# Substitutions in an antibody Fv against a VOC domain-containing protein

The target was a protein containing a VOC (vicinal oxygen chelate) domain. The site spanned two helical stretches and the neighboring loops and strand.

Target sequence: MIEALHHIQIAMPKGQEDIARDFYCGILGFVEVPKPDVLQGRGGVWFEAGQVRLHLGVEDPFVPAKKAHPGFQVASLDKVVRELRAHDLEVSGGDDLPDLKRVYIADPFGNRIELLELL

Starting antibody Fv: VH: EVQLVESGGGLVQPGGSLRLSCAASGFTFSNYFMNWVRQAPGKGLEWVGEILLKVLGNTTHYAESVKGRFTISRDDSKNSLYLQMNSLKTEDTAVYYCARTVGYRRLFTKKPDTGEPWGQGTTVTVSS VL: DIVMTQTPLSLSVTPGQPASISCKSSQSLVLLNGLTLLNWVLQKPGQSPQRLIYEASKRASGVPDRFSGSGSGTDFTLKISRVEAEDVGVYYCMQDRDILTFGQGTKLEIK

Co-folded model of the target and the binder:
Amino acid sequence: MIEALHHIQIAMPKGQEDIARDFYCGILGFVEVPKPDVLQGRGGVWFEAGQVRLHLGVEDPFVPAKKAHPGFQVASLDKVVRELRAHDLEVSGGDDLPDLKRVYIADPFGNRIELLELL
Amino acid sequence: EVQLVESGGGLVQPGGSLRLSCAASGFTFSNYFMNWVRQAPGKGLEWVGEILLKVLGNTTHYAESVKGRFTISRDDSKNSLYLQMNSLKTEDTAVYYCARTVGYRRLFTKKPDTGEPWGQGTTVTVSS
Amino acid sequence: DIVMTQTPLSLSVTPGQPASISCKSSQSLVLLNGLTLLNWVLQKPGQSPQRLIYEASKRASGVPDRFSGSGSGTDFTLKISRVEAEDVGVYYCMQDRDILTFGQGTKLEIK
């Protein structure tokens, strides 16, 4: 049956790939990876960090999802939030869970992203 | 404009207690890590401790010289930072500053940082 | 903790002459996108500290352009192109990439 998560795709506005790179690579530390030749010309951008494979796909018109979001695991939430605050990136909280602590951020397009640390 | 105003300093005997306050304005206080920094007479600047965000559990860290004796707290509804100082020693005599962290830049805008990261300080004297 | 080391600790300068202060950090102060979390602070006699330089090289509001900051990674320099009498005081480098730490201070005096 299902064995693993291979990748996750979230949406982005048409023509804003450089803004996505500035955020996901420049702040969150993803590395851009090339898209397959057959997908060239669709717009969008693919990123990787460790085992995480993140695709930003163009959706026109674009509206960020209100509730759906990726959850990214980090080694130290306090250290990550310290760096995000150095970029003046707003951080909000959700309810804590027994086995992890977490925060929410928004990408430049309004997509929600959860950052979490296993306890 | 960013403003930080410390208060509550005074003269206290060794072994005594004192509570310092810091009133913040001109920025979204709840989004910043806050710090206490002190300067003994004729000495350099010394970090005392920090408090993180409420969304991170208001976690605190302290310099070894004050750990167990000093407690930092914050009240985001009042834009206020506090330092409770117990079991005071003569070496705690200093001017105490509250300080916010760096990074007064909005994401994807390069606005200049126009605020001072420090208040004007409040003096604590621990003497017999 | 990130250790900040300033040199020299004392500097005596003839008015109109240049001055230079070095600061070294035990760890890099540069974030992924090049943001550098190094500040220079001046404490004039009898006053509270005031910010001169932020992000290693950017002058705070009201700071004269004779002050300049430079450096990368772990090695940073504050320069004053022509020292004036009002520049006397103690200069600190500080970082807040992690828990705040400060250099020992450099006392600038006029000959």

Binder residues are labeled HC (heavy chain) or LC (light chain), and unlabeled residues belong to the target. Numbering is sequential along each chain, not by an antibody scheme. All structures and outcomes were computed rather than measured by experiment.

## 1. LC N33S

The predicted effect of LC N33S on binding was favorable. In CDR-L1, the asparagine had rested against G26 and shared a backbone hydrogen bond with it. Serine kept that bond while touching and hydrogen-bonding to H87, so the gain probably came from linking both helical stretches. This variant became the running best.

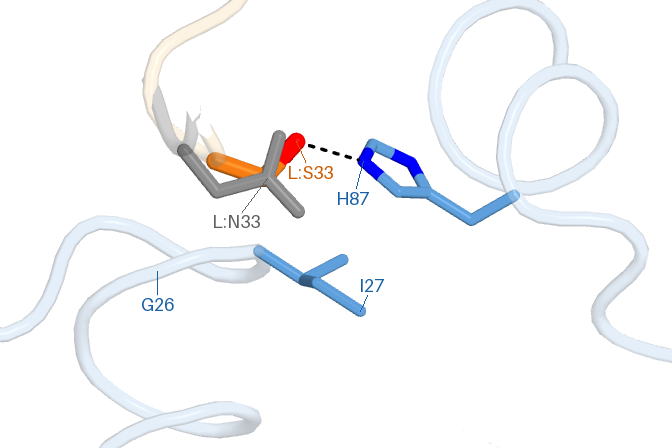
LC N33S near target G26, I27 and H87, with the old side chain gray, the new one orange and target residues blue. Throughout, dashed lines are the polar contacts of just the one model drawn; the text counts only contacts that most of the models share.

## 2. HC G57R and LC I99R

With HC G57R and LC I99R, predicted engagement with the target intensified. The CDR-H2 glycine had made no lasting contact, whereas arginine hydrogen-bonded to the backbone of L97 and L100. LC position 99, in CDR-L3, only grazed R82 before and after, and HC F108 lost contact with F23. The new bonds offered the likelier explanation, although neither substitution was tested alone. Both were carried forward.

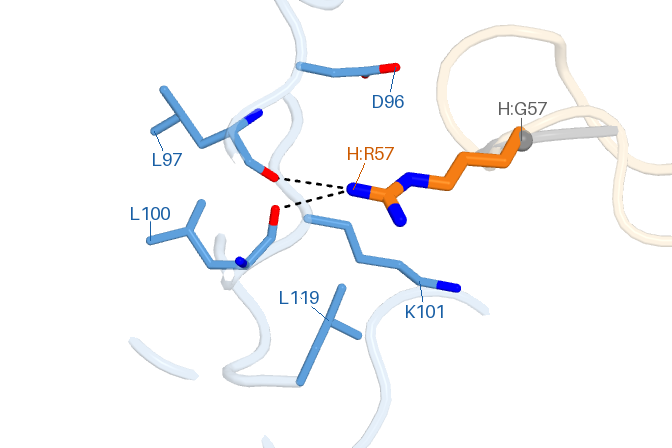
HC G57R near target D96, L97, L100 and K101.

## 3. HC E50W

When the binder was modified by HC E50W, its predicted affinity fell sharply. The CDR-H2 glutamate had formed a salt bridge with R82, and the variant could not be placed reliably on the target. Lost charge pairing or the bulk of tryptophan may have been responsible. Glutamate was retained.

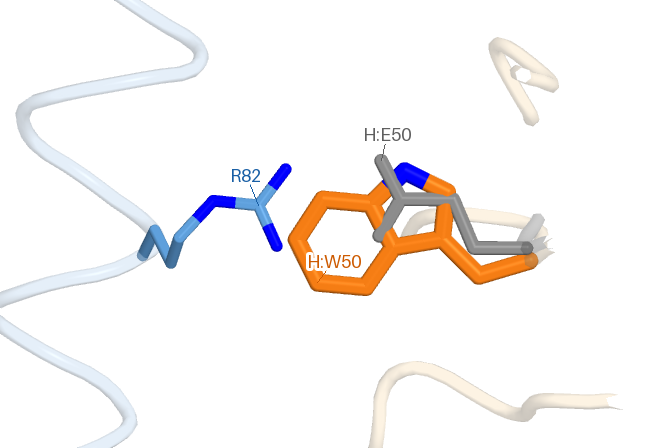
HC E50W laid onto the earlier design's pose, beside target R82.

## 4. HC F33D and HC V55I

With HC F33D and HC V55I installed, the Fv was predicted to be a far inferior binder. The CDR-H1 phenylalanine had lain against V81 and R82, and the CDR-H2 valine against S92, G93 and V103. No dependable binding arrangement emerged, leaving the new contacts unknown and the two effects unseparated. Neither substitution was kept.

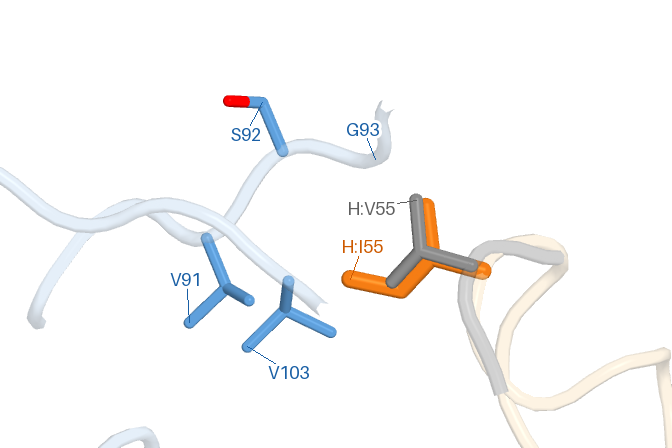
HC V55I near target V91, S92, G93 and V103.

## 5. LC S33T

As for LC S33T, the variant was predicted to bind far more loosely than the running best. Threonine still hydrogen-bonded to H87 and touched G26, I27 and H87, but the backbone bond to G26 disappeared. Its extra methyl group may have nudged the loop out of bonding geometry, a cost that added packing did not repay. Serine stayed.

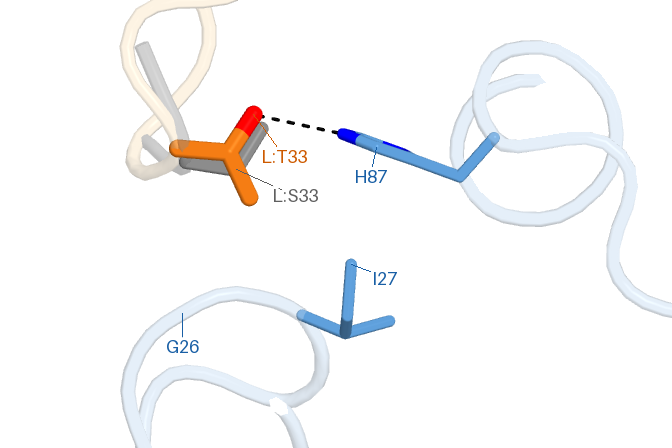
LC S33T near target G26, I27 and H87.

## 6. HC L56Y and HC R105K

Together, HC L56Y and HC R105K seemed to hurt predicted binding badly. The CDR-H2 leucine had nestled against L77, D78 and V81, while the CDR-H3 arginine had only brushed H87 and D88. The variant gave no trustworthy complex. A poor fit of the larger tyrosine against the helix was plausible, but the lysine could not be excluded. Both were discarded.

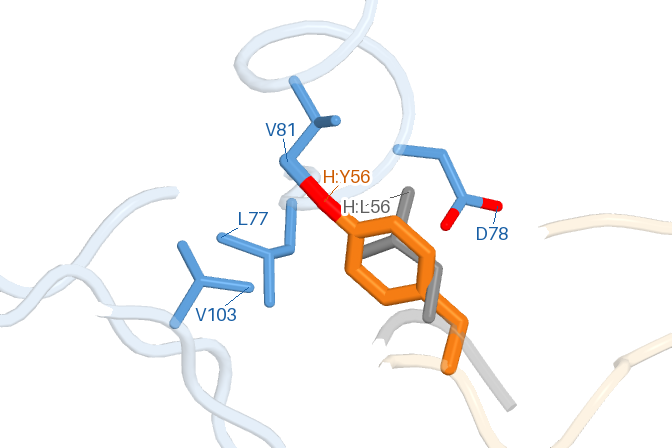
HC L56Y near target L77, D78, V81 and V103.

## 7. HC R57S and LC L32F

The computed effect of HC R57S with LC L32F was strongly detrimental. Serine gave up arginine's bonds to the L97 and L100 backbone and scarcely reached D96. In CDR-L1, phenylalanine met C25 and G29 where leucine had met G26, and LC L31 lost contact with H87. The result was consistent with a useful role for HC R57, though either substitution could have done harm. The running best stood.

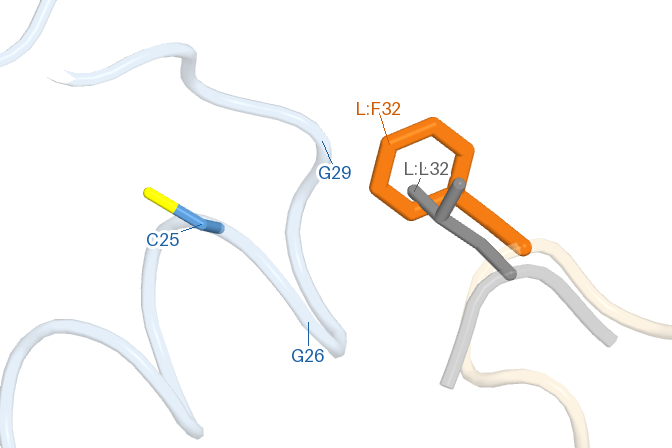
LC L32F near target C25, G26 and G29.

## 8. LC L31I

The LC L31I variant's predicted engagement with the target faded markedly. This CDR-L1 leucine had touched E83 and H87, but isoleucine reached only E83. HC L107 also lost a contact with F23, and LC S33 lost its backbone bond to G26, as that position had in trial 5. Branching close to the main chain may have disturbed the loop. Leucine was kept.

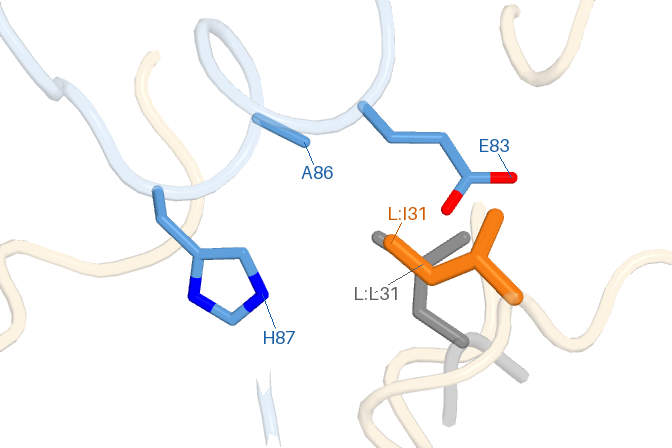
LC L31I near target E83, A86 and H87.

## 9. HC N31Q

Through HC N31Q, the binder's predicted affinity rose. Glutamine preserved this CDR-H1 position's backbone hydrogen bond to R85, packed against E90 and V91, and added a hydrogen bond to the V91 backbone. One more methylene apparently brought the amide within reach of that target loop, outweighing a lost contact between HC L107 and F23. This variant became the running best.

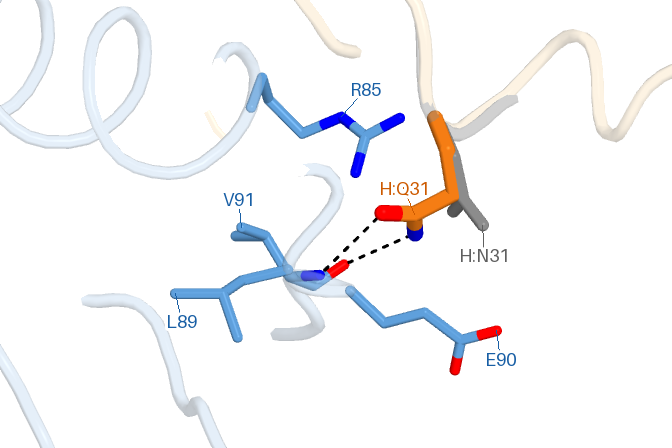
HC N31Q near target R85, L89, E90 and V91.

## 10. HC F33Q and LC S33L

Carrying HC F33Q and LC S33L, the Fv was expected to be a much poorer binder. Glutamine traded the ring's packing against V81 and R82 for a hydrogen bond to R82. Leucine touched G26 and H87 but made neither of serine's hydrogen bonds. Either loss could have mattered, and a new backbone hydrogen bond between LC D98 and R82 did not compensate. The pair was dropped.

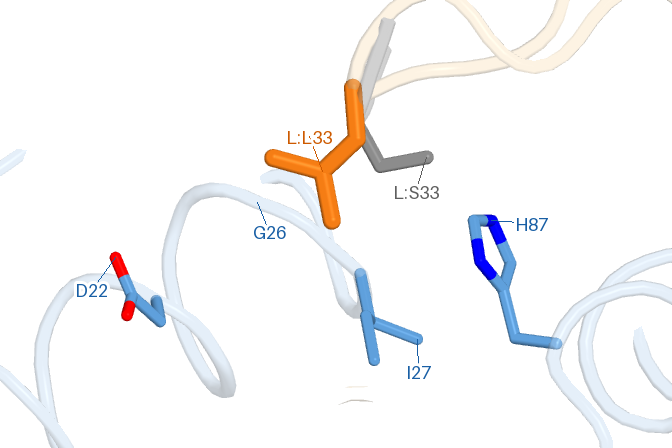
LC S33L near target D22, G26, I27 and H87.

## 11. LC R97L and LC R99V

In the case of LC R97L with LC R99V, predicted binding was about as tight as in the running best. Both CDR-L3 arginines had skimmed R82, with LC R97 also brushing E83, and their replacements likewise only skimmed R82. These side chains therefore appeared peripheral. The arginines remained.

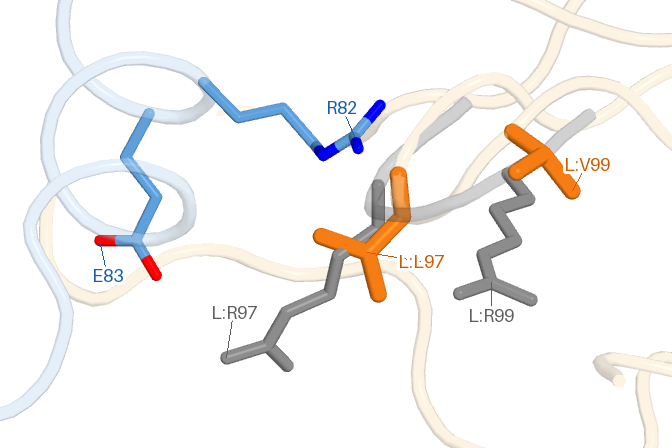
LC R97L and LC R99V near target R82 and E83.

## 12. HC F33D

On its own, HC F33D seemed to damage predicted binding severely. Aspartate formed a salt bridge with R82 but surrendered the ring's packing against V81 and R82. Because R82 already had acidic partners in HC E50 and LC D98, a third was probably worth less than nonpolar cover. This substitution could thus have sufficed to explain trial 4. Phenylalanine stayed.

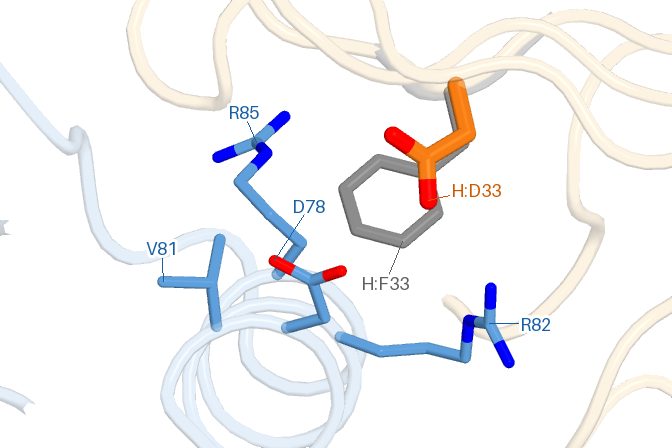
HC F33D near target D78, V81, R82 and R85.

## 13. HC L107F

The predicted effect of HC L107F on binding was essentially neutral. The CDR-H3 leucine had touched I27, and phenylalanine spread across D22, F23 and I27. The contacts did not explain why this wider footprint brought no clear gain. Leucine was retained.

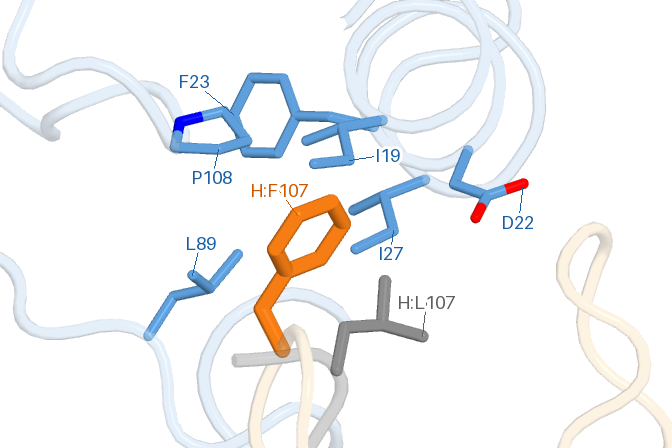
HC L107F near target I19, D22, F23 and I27.

## 14. HC L56K

The HC L56K variant's computed engagement with the target weakened greatly. Leucine had covered L77 and V81, and with lysine no reliable complex was obtained. A charged side chain probably suited this hydrophobic patch poorly. Alongside trial 6, this suggested a preference for a medium-sized aliphatic residue, and leucine remained.

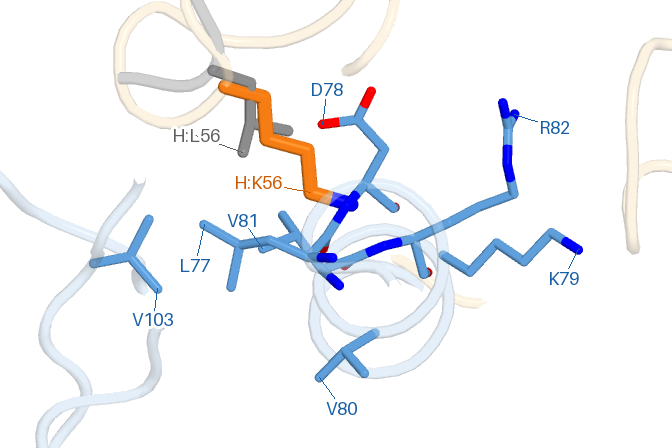
HC L56K laid onto the earlier design's pose, near target L77, D78, V81 and V103.

## The final design

The overall best came from trial 9 and combined HC N31Q, HC G57R, LC N33S and LC I99R. It was predicted to bind far better than the starting design, and its interface was modelled with confidence.

Final sequence: VH: EVQLVESGGGLVQPGGSLRLSCAASGFTFSQYFMNWVRQAPGKGLEWVGEILLKVLRNTTHYAESVKGRFTISRDDSKNSLYLQMNSLKTEDTAVYYCARTVGYRRLFTKKPDTGEPWGQGTTVTVSS VL: DIVMTQTPLSLSVTPGQPASISCKSSQSLVLLSGLTLLNWVLQKPGQSPQRLIYEASKRASGVPDRFSGSGSGTDFTLKISRVEAEDVGVYYCMQDRDRLTFGQGTKLEIK

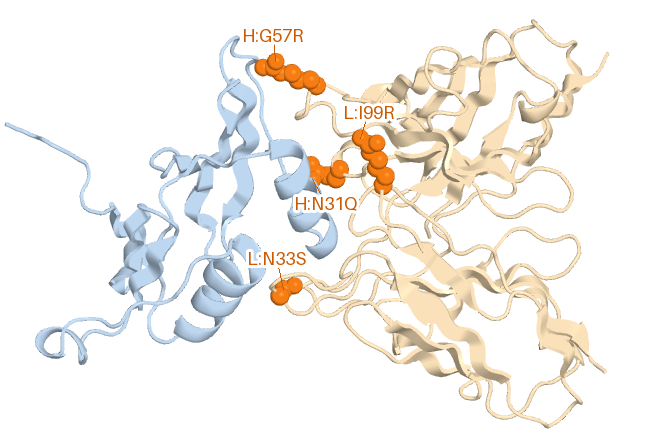
The whole final complex, with the target pale blue, the binder pale orange and side chains that differ from the start as orange spheres.

## What this target wanted from a binder

Along the target helix bearing L77, V81 and R82, the predictions favored an aromatic ring at HC 33, leucine at HC 56 and an acidic side chain at HC 50. LC D98 supplied a second salt bridge to R82, and HC F108 covered F23, L89 and P108, though neither was varied.

Around that core, they favored hydrogen bonds to the target's backbone: glutamine at HC 31 reaching V91, probably arginine at HC 57 reaching L97 and L100, and a small serine at LC 33 holding G26 while also bonding to H87. HC 107, LC 97 and LC 99 tolerated the alternatives tried.

The predictions argued against putting charge at HC 33 or HC 56, replacing the HC 50 acid with a bulky ring, and introducing beta-branched residues at LC 31 or LC 33, where even conservative substitutions cost the backbone bond to G26.